Edits to a minibinder against an FCP1 homology domain-containing protein from Bacteroidales

Target sequence: MSITNAFRNAFERKMEKNWDKIYVLVDIHDTILKACYEHVESYDYFPMAKEALQELSARQDICLILWSSCYPEKLDSYLGKFEHDGIHFDYVNRNPEVVNTSLACFDDKLYFNVGIDDKFGFDADTDWYEVAEVLNQQ

Starting binder sequence: DDDVLYLAAFLVPDKDGEPANAIVARYTKSGFKAKFVPLDDVDLSEFAGVTDEQVAELRAFVAEDIFGIPVEDFKPEHVRAQ

Predicted starting complex, target first:
């Protein structure tokens, strides 16, 4: 699958370049949590998303970045939920560890090696299982 | 993979400036879509015939809809078709 290949390629390049970590970007809506409307109950994780993110958070060779356009108050609420669940993002909407010019022209611009986002074709109903599997193999 | 109407690739170097990945943006009958893929997975022959106007539209989709940034801040250069 493409997410499996994305992780394998990122780890291969990490080894070739002798980097200490890879950078993984994750979006919230329709990726980690199912859509929430005013008439819907509390936010639910997609299958295996919580478990895979807990593993991503625990890896010392992965920098986990949350990339979301939601309003600050909602974002803070999500971060509180994630922390309670043992999911720890290193950064939100920025990557200060890598000053790169590959994607954009402003300070703290995003650098990543793997993008977990439904707009990149991530199928949140199925692909978190593949993330968990590929992490077990690396 | 459905009814792709046109597509473009935007070259994304790694932090050392070496070619590494591409953002492949597509306009399909179901809308705009993108992938972030290793450069080795990109078949450049698929990008023949895309117009500058179509590239600009795809670039705006990636910058504004995916990353939430103004298109003028989006740096990756498109790979021109043969």
């Amino acid at each position: 699958m493409s997410i499996t290949n994305a992780f394998r390629n990122a780890f291969e390049r990490k080894m070739e370049k002798n980097w200490d970590k890879i950078y993984v970007l994750v979006d919230i809506h329709d990726t980690i949590l199912k859509a929430c409307y005013e008439h819907v109950e509390s936010y639910d994780y997609f299958p295996m998303a919580k478990e895979a993110l807990q593993e991503l958070s625990a890896r010392q060779d992965i920098c986990l970045i949350l990339w979301s356009s939601c309003y600050p108050e909602k974002l803070d609420s999500y971060l509180g939920k994630f922390e309670h669940d043992g999911i720890h993002f290193d950064y939100v909407n920025r990557n200060p560890e890598v000053v790169n010019t590959s994607l954009a022209c402003f300070d703290d611009k995003l650098y990543f090696n793997v993008g977990i986002d439904d707009k990149f074709g991530f199928d949140a109903d199925t692909d978190w299982y593949e993330v968990a599997e590929v992490l077990n193999q690396q | 993979d459905d009814d792709v109407l046109y597509l473009a690739a935007f070259l994304v170097p790694d932090k050392d400036g070496e070619p590494a990945n591409a953002i492949v943006a597509r306009y399909t009958k179901s809308g705009f879509k993108a992938k972030f893929v290793p450069l080795d997975d990109v078949d450049l022959s698929e990008f023949a015939g895309v117009t500058d106007e179509q590239v600009a539209e795809l670039r705006a989709f990636v910058a504004e809809d995916i990353f939430g940034i103004p298109v003028e801040d989006f740096k990756p250069e498109h790979v021109r078709a043969q």

All structures and changes in binding described here were computed, and none was measured.

(1) The binder bearing D41E was predicted to engage the target far less tightly than the parent sequence did. Asp41, in a binder loop, had hydrogen-bonded to target Asn5, whereas the glutamate candidate had no reliable bound pose. The extra methylene may have misplaced the carboxylate, although that hardly explains so large a loss.

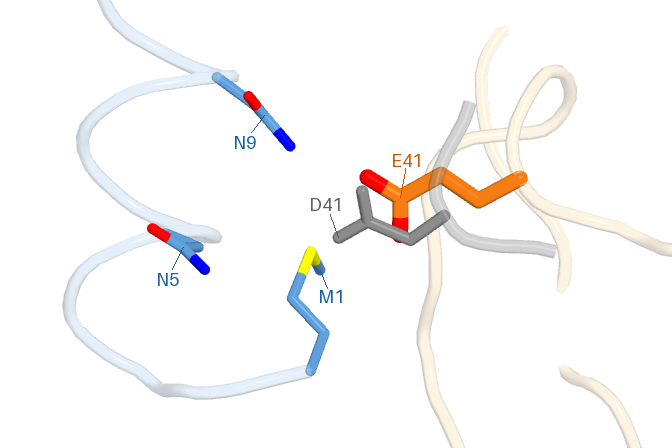
D41E near target Met1, Asn5 and Asn9, with the old side chain gray, the new one orange and target residues blue. Each close-up shows one of several predicted models, with close polar atoms joined by dashes; the text follows the consensus of the predictions, so the two can differ.

(2) Together, D14K, K15Y and D16E were expected to weaken the complex greatly. In this binder loop, Asp14 and Asp16 had formed salt bridges with target Arg13 and Lys17, respectively, while Lys15 lay against target Trp19, Val98 and Tyr111. No dependable pose emerged. Placing lysine beside an arginine was a plausible liability, but it was not tested alone.

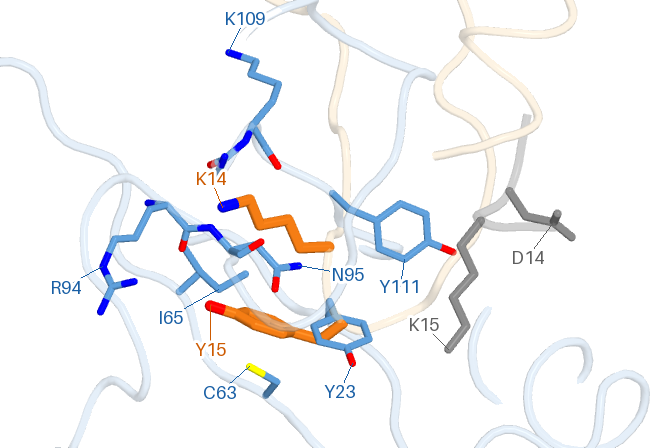
K15Y and D14K laid onto the parent pose, with target residues including Tyr23, Asp108, Lys109 and Tyr111.

(3) Under F36Y, the modelled interface became weaker. Phe36, on the binder's third strand, had rested on target Phe112, Asn113 and Phe120. Tyrosine kept these contacts and hydrogen-bonded to the Phe112 backbone, while binder Lys75 lost its contact with target Ala104. The new bond may not have repaid the cost of taking a hydroxyl out of water.

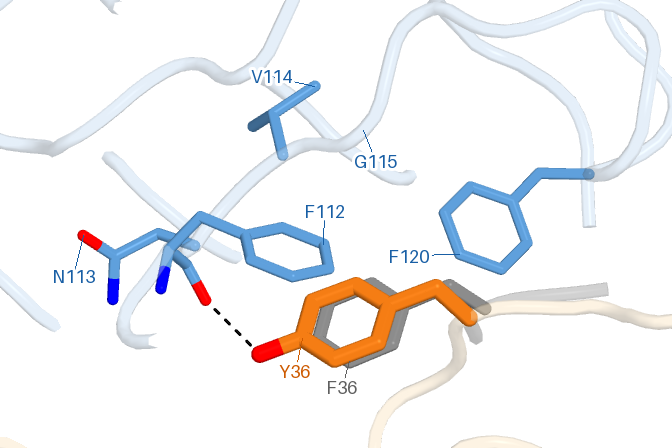
F36Y with target Phe112, Asn113 and Phe120.

(4) The candidate carrying A34G, F36Y, F67M and I69A was predicted to bind far less tightly than the parent sequence, and its placement was uncertain. Binder Ala34, Phe36 and the helix residue Phe67 had all met target Phe120, while Ile69 only grazed the target. Removing a methyl group and an aromatic ring probably thinned this hydrophobic cluster.

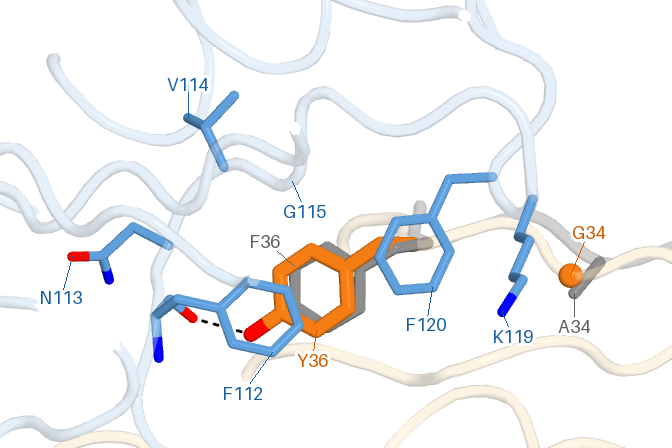
F36Y and A34G with target Phe112, Lys119 and Phe120.

(5) The set D16S, E18I, I69N and P76K was expected to weaken the complex sharply, and it yielded no trustworthy pose. Binder Asp16 and Glu18 had both paired with target Lys17, and Pro76 had touched target Leu103. Neutralizing both acids may have mattered, but the edits could not be separated.

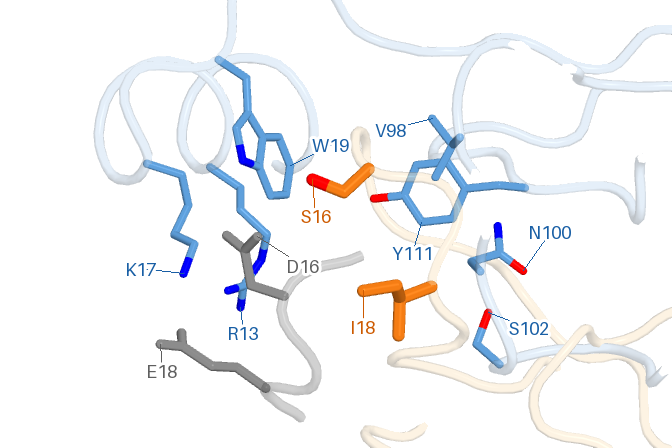
D16S and E18I laid onto the parent pose, with target Arg13, Lys17 and Trp19.

(6) With F36Y, I66L, F67Y and I69L, the predicted interface became much weaker, with no well-defined pose. In the binder helix, Ile66 had lain against target Lys119 and Phe120, and Phe67 against target Leu110, Phe112 and Phe120. Although each edit was conservative, added hydroxyls and altered branching together may have disturbed a closely fitted nonpolar patch.

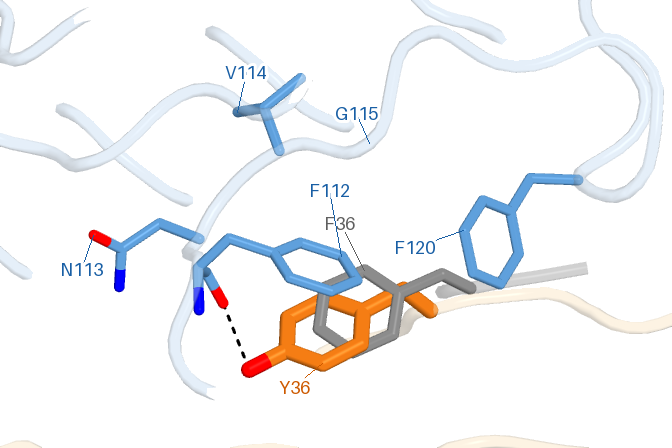
F36Y with target Phe112, Gly115 and Phe120.

(7) The binder bearing K15R, E18Q and F36I was computed to hold the target far less tightly than the parent sequence did. Arginine preserved the charge at binder position 15, but glutamine could not form a salt bridge with target Lys17, and isoleucine offered no ring to target Phe112 and Phe120. Either loss could have contributed, though no reliable pose was available to check.

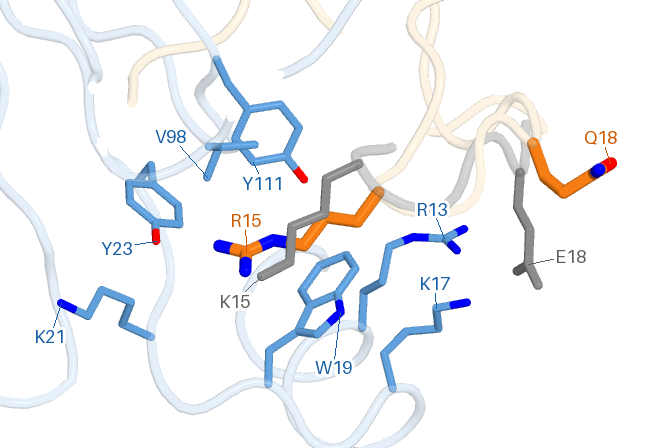
K15R and E18Q laid onto the parent pose, with target Lys17, Trp19, Val98 and Tyr111.

(8) D14M, F67W and P76Y were jointly expected to weaken the complex greatly, and the binder could not be placed with confidence. Methionine removed the charge that had paired with target Arg13. Tryptophan may also have been too bulky for the site beside target Phe112 and Phe120, as may tyrosine beside target Leu103.

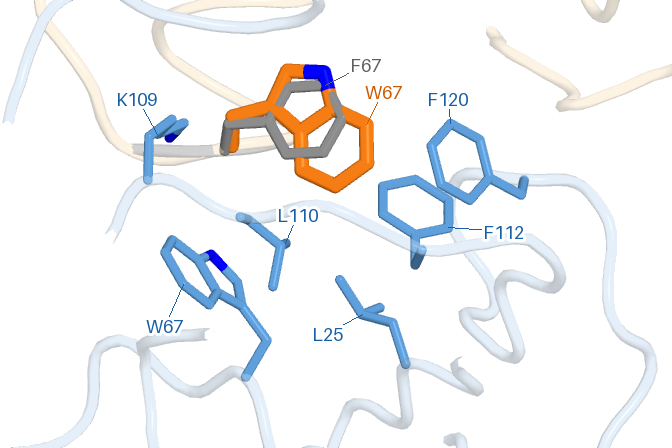
F67W laid onto the parent pose, with target Leu110, Phe112 and Phe120.

(9) Under E18D, D41Y and F74L, the modelled interface became far weaker, and no credible pose remained. Binder position 18 stayed acidic, and Phe74 had only brushed target Leu103. Suspicion therefore fell on replacing binder Asp41, the partner of target Asn5, since even glutamate had fared badly there.

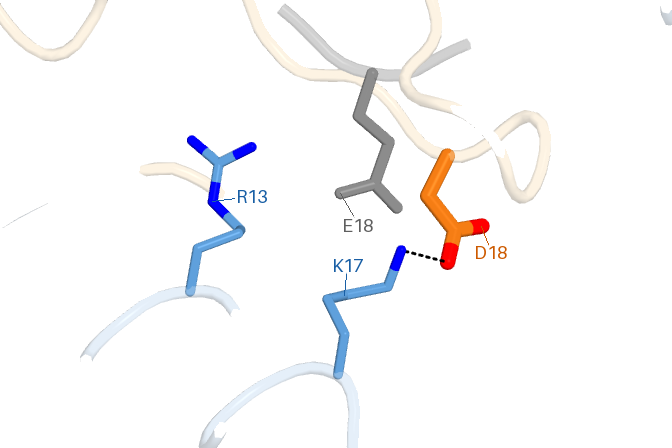
E18D with target Arg13 and Lys17.

(10) The candidate with F36I, D41E, I66W and D73E was predicted to engage the target far less tightly than the parent sequence did, again without a dependable pose. Binder Asp73 had made a backbone hydrogen bond with target Cys105, and positions 36 and 66 had flanked target Phe120. Because D41E alone had produced a large loss, little could be inferred about the other edits.

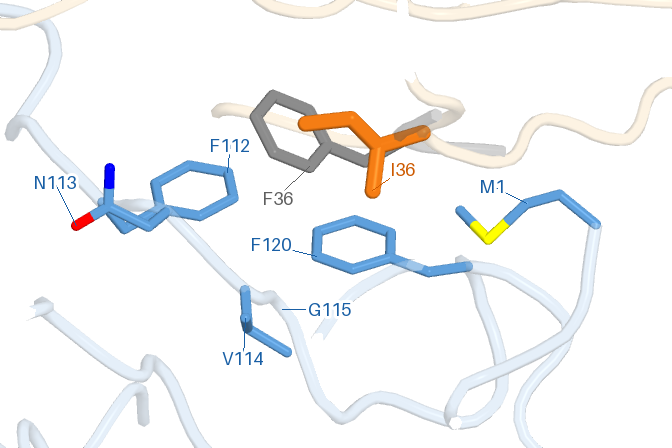
F36I with target Phe112, Asn113 and Phe120.

(11) A20F was expected to strengthen the complex. Ala20, in a binder loop, had touched only target Arg13, whereas phenylalanine also reached target Asn9 and Asn113. Binder Asn21 gained hydrogen bonds to Asn9 and the Asn113 backbone, and binder Ile23 met target Phe120. Binder Val12 and Asp16 lost packing against target Leu103 and Lys17, respectively. The ring apparently filled unused space and helped seat the adjoining strand. This candidate became the parent sequence.

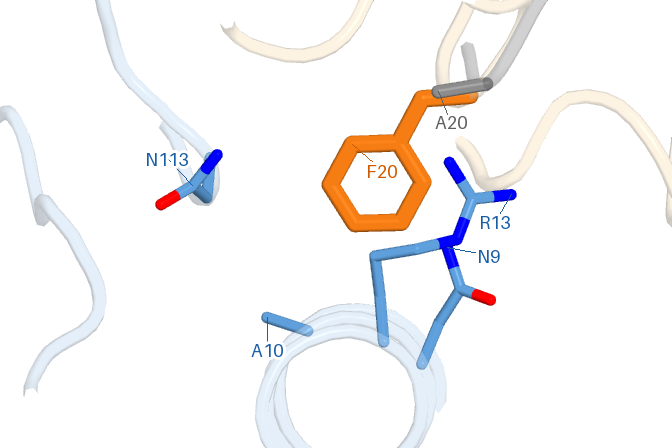
A20F with target Asn9, Ala10, Arg13 and Asn113.

(12) With E18D, P76A and H78L, the predicted interface became stronger, and all three edits were carried forward. Binder Asp18 kept the salt bridge to target Lys17, Ala76 only skimmed target Cys105, and Leu78 made no stable contact. Elsewhere, binder Pro38 gained target Ala6, while binder Phe67 lost a backbone hydrogen bond with target Trp67. These changes did not clearly explain the gain.

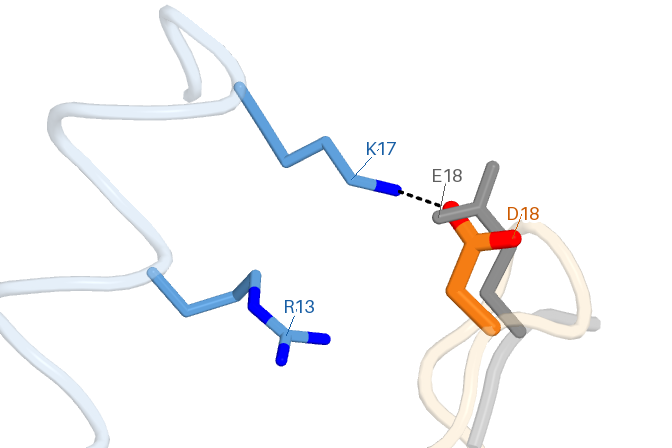
E18D beside target Arg13 and Lys17.

(13) The binder bearing A34E, F36A and I66L was predicted to bind far less tightly than the new parent sequence, and its pose was unresolved. Binder Phe36 had lain on target Phe112 and Phe120 and shared a backbone hydrogen bond with the latter. Removing its ring probably left a cavity, while Glu34 would have brought a charge to the edge of this nonpolar patch.

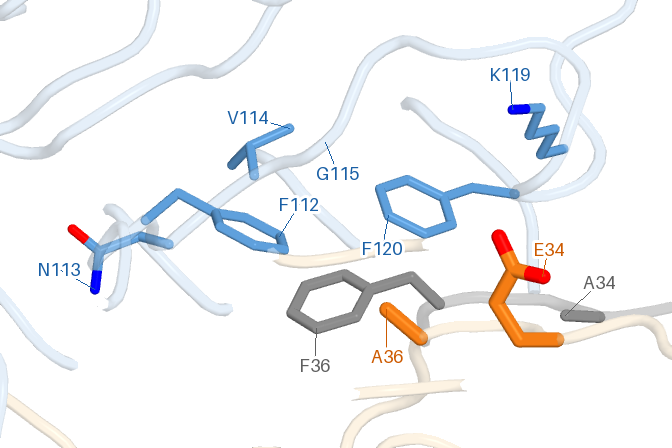
F36A and A34E with target Phe112, Lys119 and Phe120.

(14) F36Y, on the current parent sequence, was expected to leave the complex essentially unchanged and was not retained. Tyrosine stayed against target Phe112 and Phe120 and again hydrogen-bonded to the Phe112 backbone, but the backbone bond with Phe120 disappeared. Binder Pro38 also reached target Asn5. Comparison with candidate 3 suggested that the hydroxyl's effect depended on the surrounding sequence.

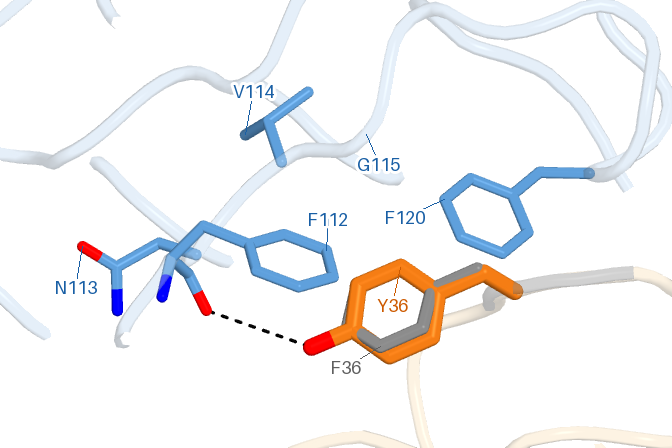
F36Y with target Phe112, Val114 and Phe120.

(15) Under F20N, the modelled interface became weaker. Asparagine hydrogen-bonded to target Asn9 and still touched target Arg13, but it gave up the ring's contacts with target Ala10 and Asn113. Binder Asn21 and Phe36 also lost their hydrogen bonds to the target backbone. As with alanine, the smaller side chain seemed to cover too little of this site.

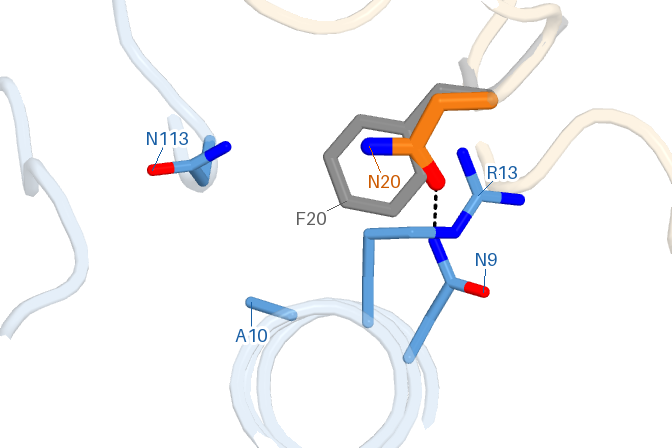
F20N with target Asn9, Ala10, Arg13 and Asn113.

(16) The candidate carrying V12Q, K15R, K35E and F36Y was predicted to engage the target more tightly than the parent sequence did, and it replaced that sequence. On the binder's first strand, position 12 exchanged packing on target Phe106 for a hydrogen bond to target Lys109. Binder Arg15 preserved the lysine's contacts, Glu35 remained peripheral, and Pro38 gained target Asn5. Binder Tyr36 kept both the aromatic packing and the backbone bond with target Phe120. The new glutamine bond may have helped, but no edit could be credited individually.

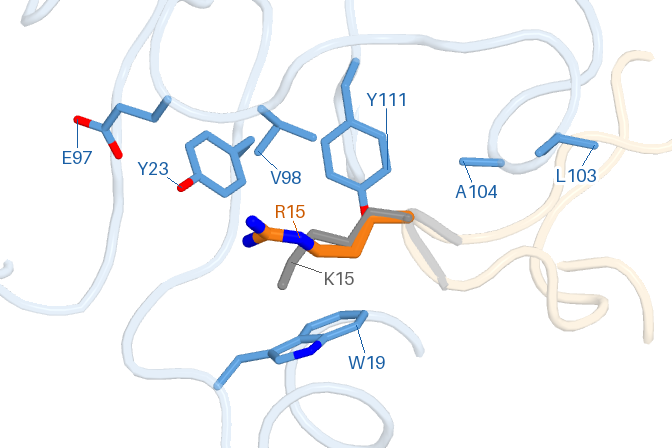
K15R with target Trp19, Val98 and Tyr111.

(17) L5E, L39Y and I66V were together expected to weaken the complex. Binder positions 5 and 39 made no lasting target contact before or after. Val66 still met target Phe120 but no longer reached target Lys119. The shorter side chain was a plausible cause, although effects of the other edits on the binder's fold could not be excluded.

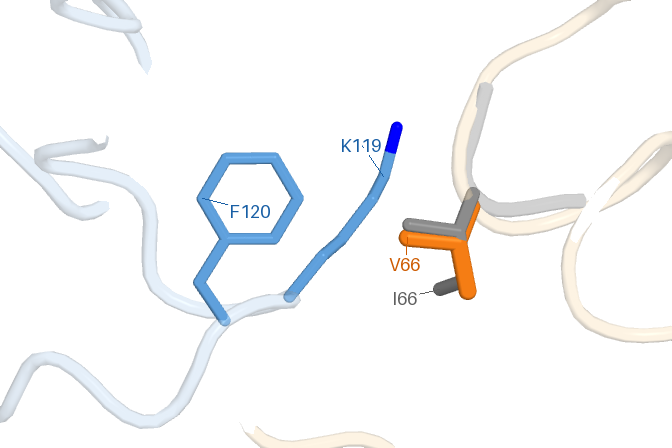
I66V with target Lys119 and Phe120.

(18) With Q12L, P19Q, A34S and P38I, the predicted interface became far weaker, and no reliable pose was found. Leucine could not reproduce the side-chain hydrogen bond to target Lys109. Binder Pro19 had made a backbone hydrogen bond with target Arg13, and Pro38 had nestled against target Asn5, Ala6 and Asn9. Replacing both prolines may have loosened the backbone presenting these contacts.

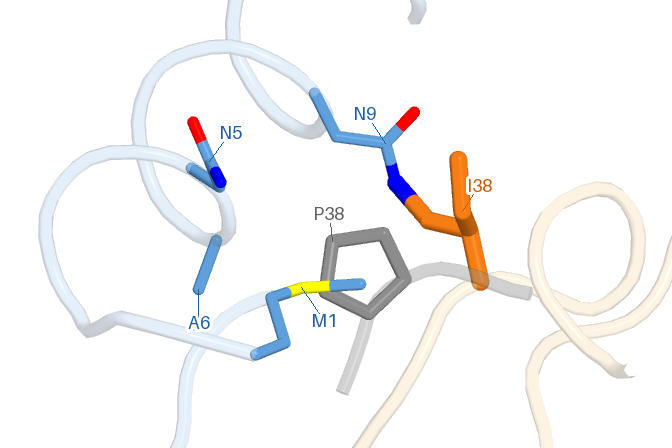
P38I with target Met1, Asn5, Ala6 and Asn9.

(19) The binder bearing V37L was predicted to engage the target about as tightly as the parent sequence did, and the edit was not kept. Val37, on the binder's third strand, had touched target Met1, whereas leucine made no persistent contact. This contact with the target's terminus therefore appeared dispensable.

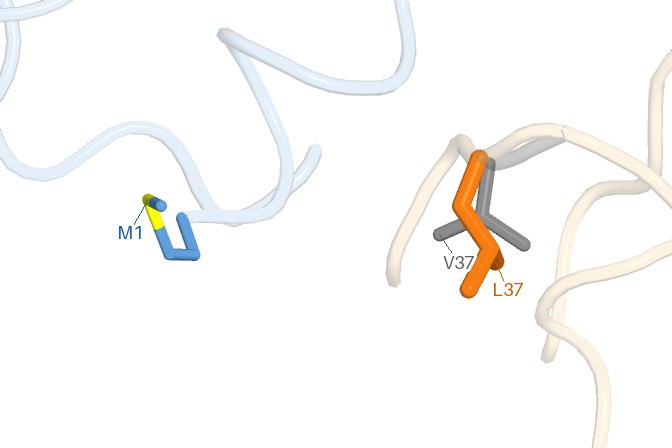
V37L with target Met1.

Candidate 16 was the best overall, with a confidently modelled interface and far better predicted binding than the starting binder. It carried V12Q, K15R, E18D, A20F, K35E, F36Y, P76A and H78L.

Final binder sequence: DDDVLYLAAFLQPDRDGDPFNAIVARYTKSGFKAEYVPLDDVDLSEFAGVTDEQVAELRAFVAEDIFGIPVEDFKAELVRAQ

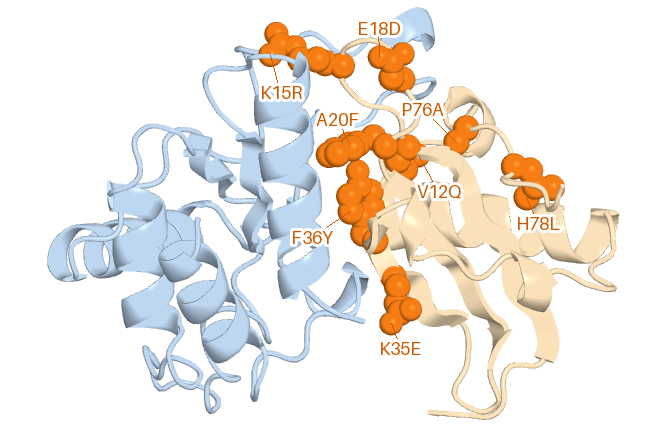
The final complex, with the target pale blue, the binder pale orange and side chains differing from the start as orange spheres.

The predictions favored a binder that covered the target's nonpolar patch and complemented its basic helix. The clearest single-edit evidence supported phenylalanine at binder position 20, against target Asn9, Ala10, Arg13 and Asn113, with binder Asn21 hydrogen-bonding alongside. Target Phe112 and Phe120 were best served by a cluster of binder Ile66, Phe67 and an aromatic residue at 36, where tyrosine alone gave no advantage over phenylalanine. Target Arg13 and Lys17 were matched by acids at binder positions 14, 16 and 18, while lysine or arginine at 15 lay against target Trp19, Val98 and Tyr111. Binder Pro38 and Asp41 met the helix around target Asn5, and Gln12 supplied a polar partner for target Lys109.

Among single edits, the predictions disfavored lengthening binder Asp41 or shrinking Phe20. They also disfavored candidates that removed the loop's acids, lost the ring at 36, altered Ile66 or Phe67, or replaced Pro19 and Pro38, although those changes were only tested in combination with others.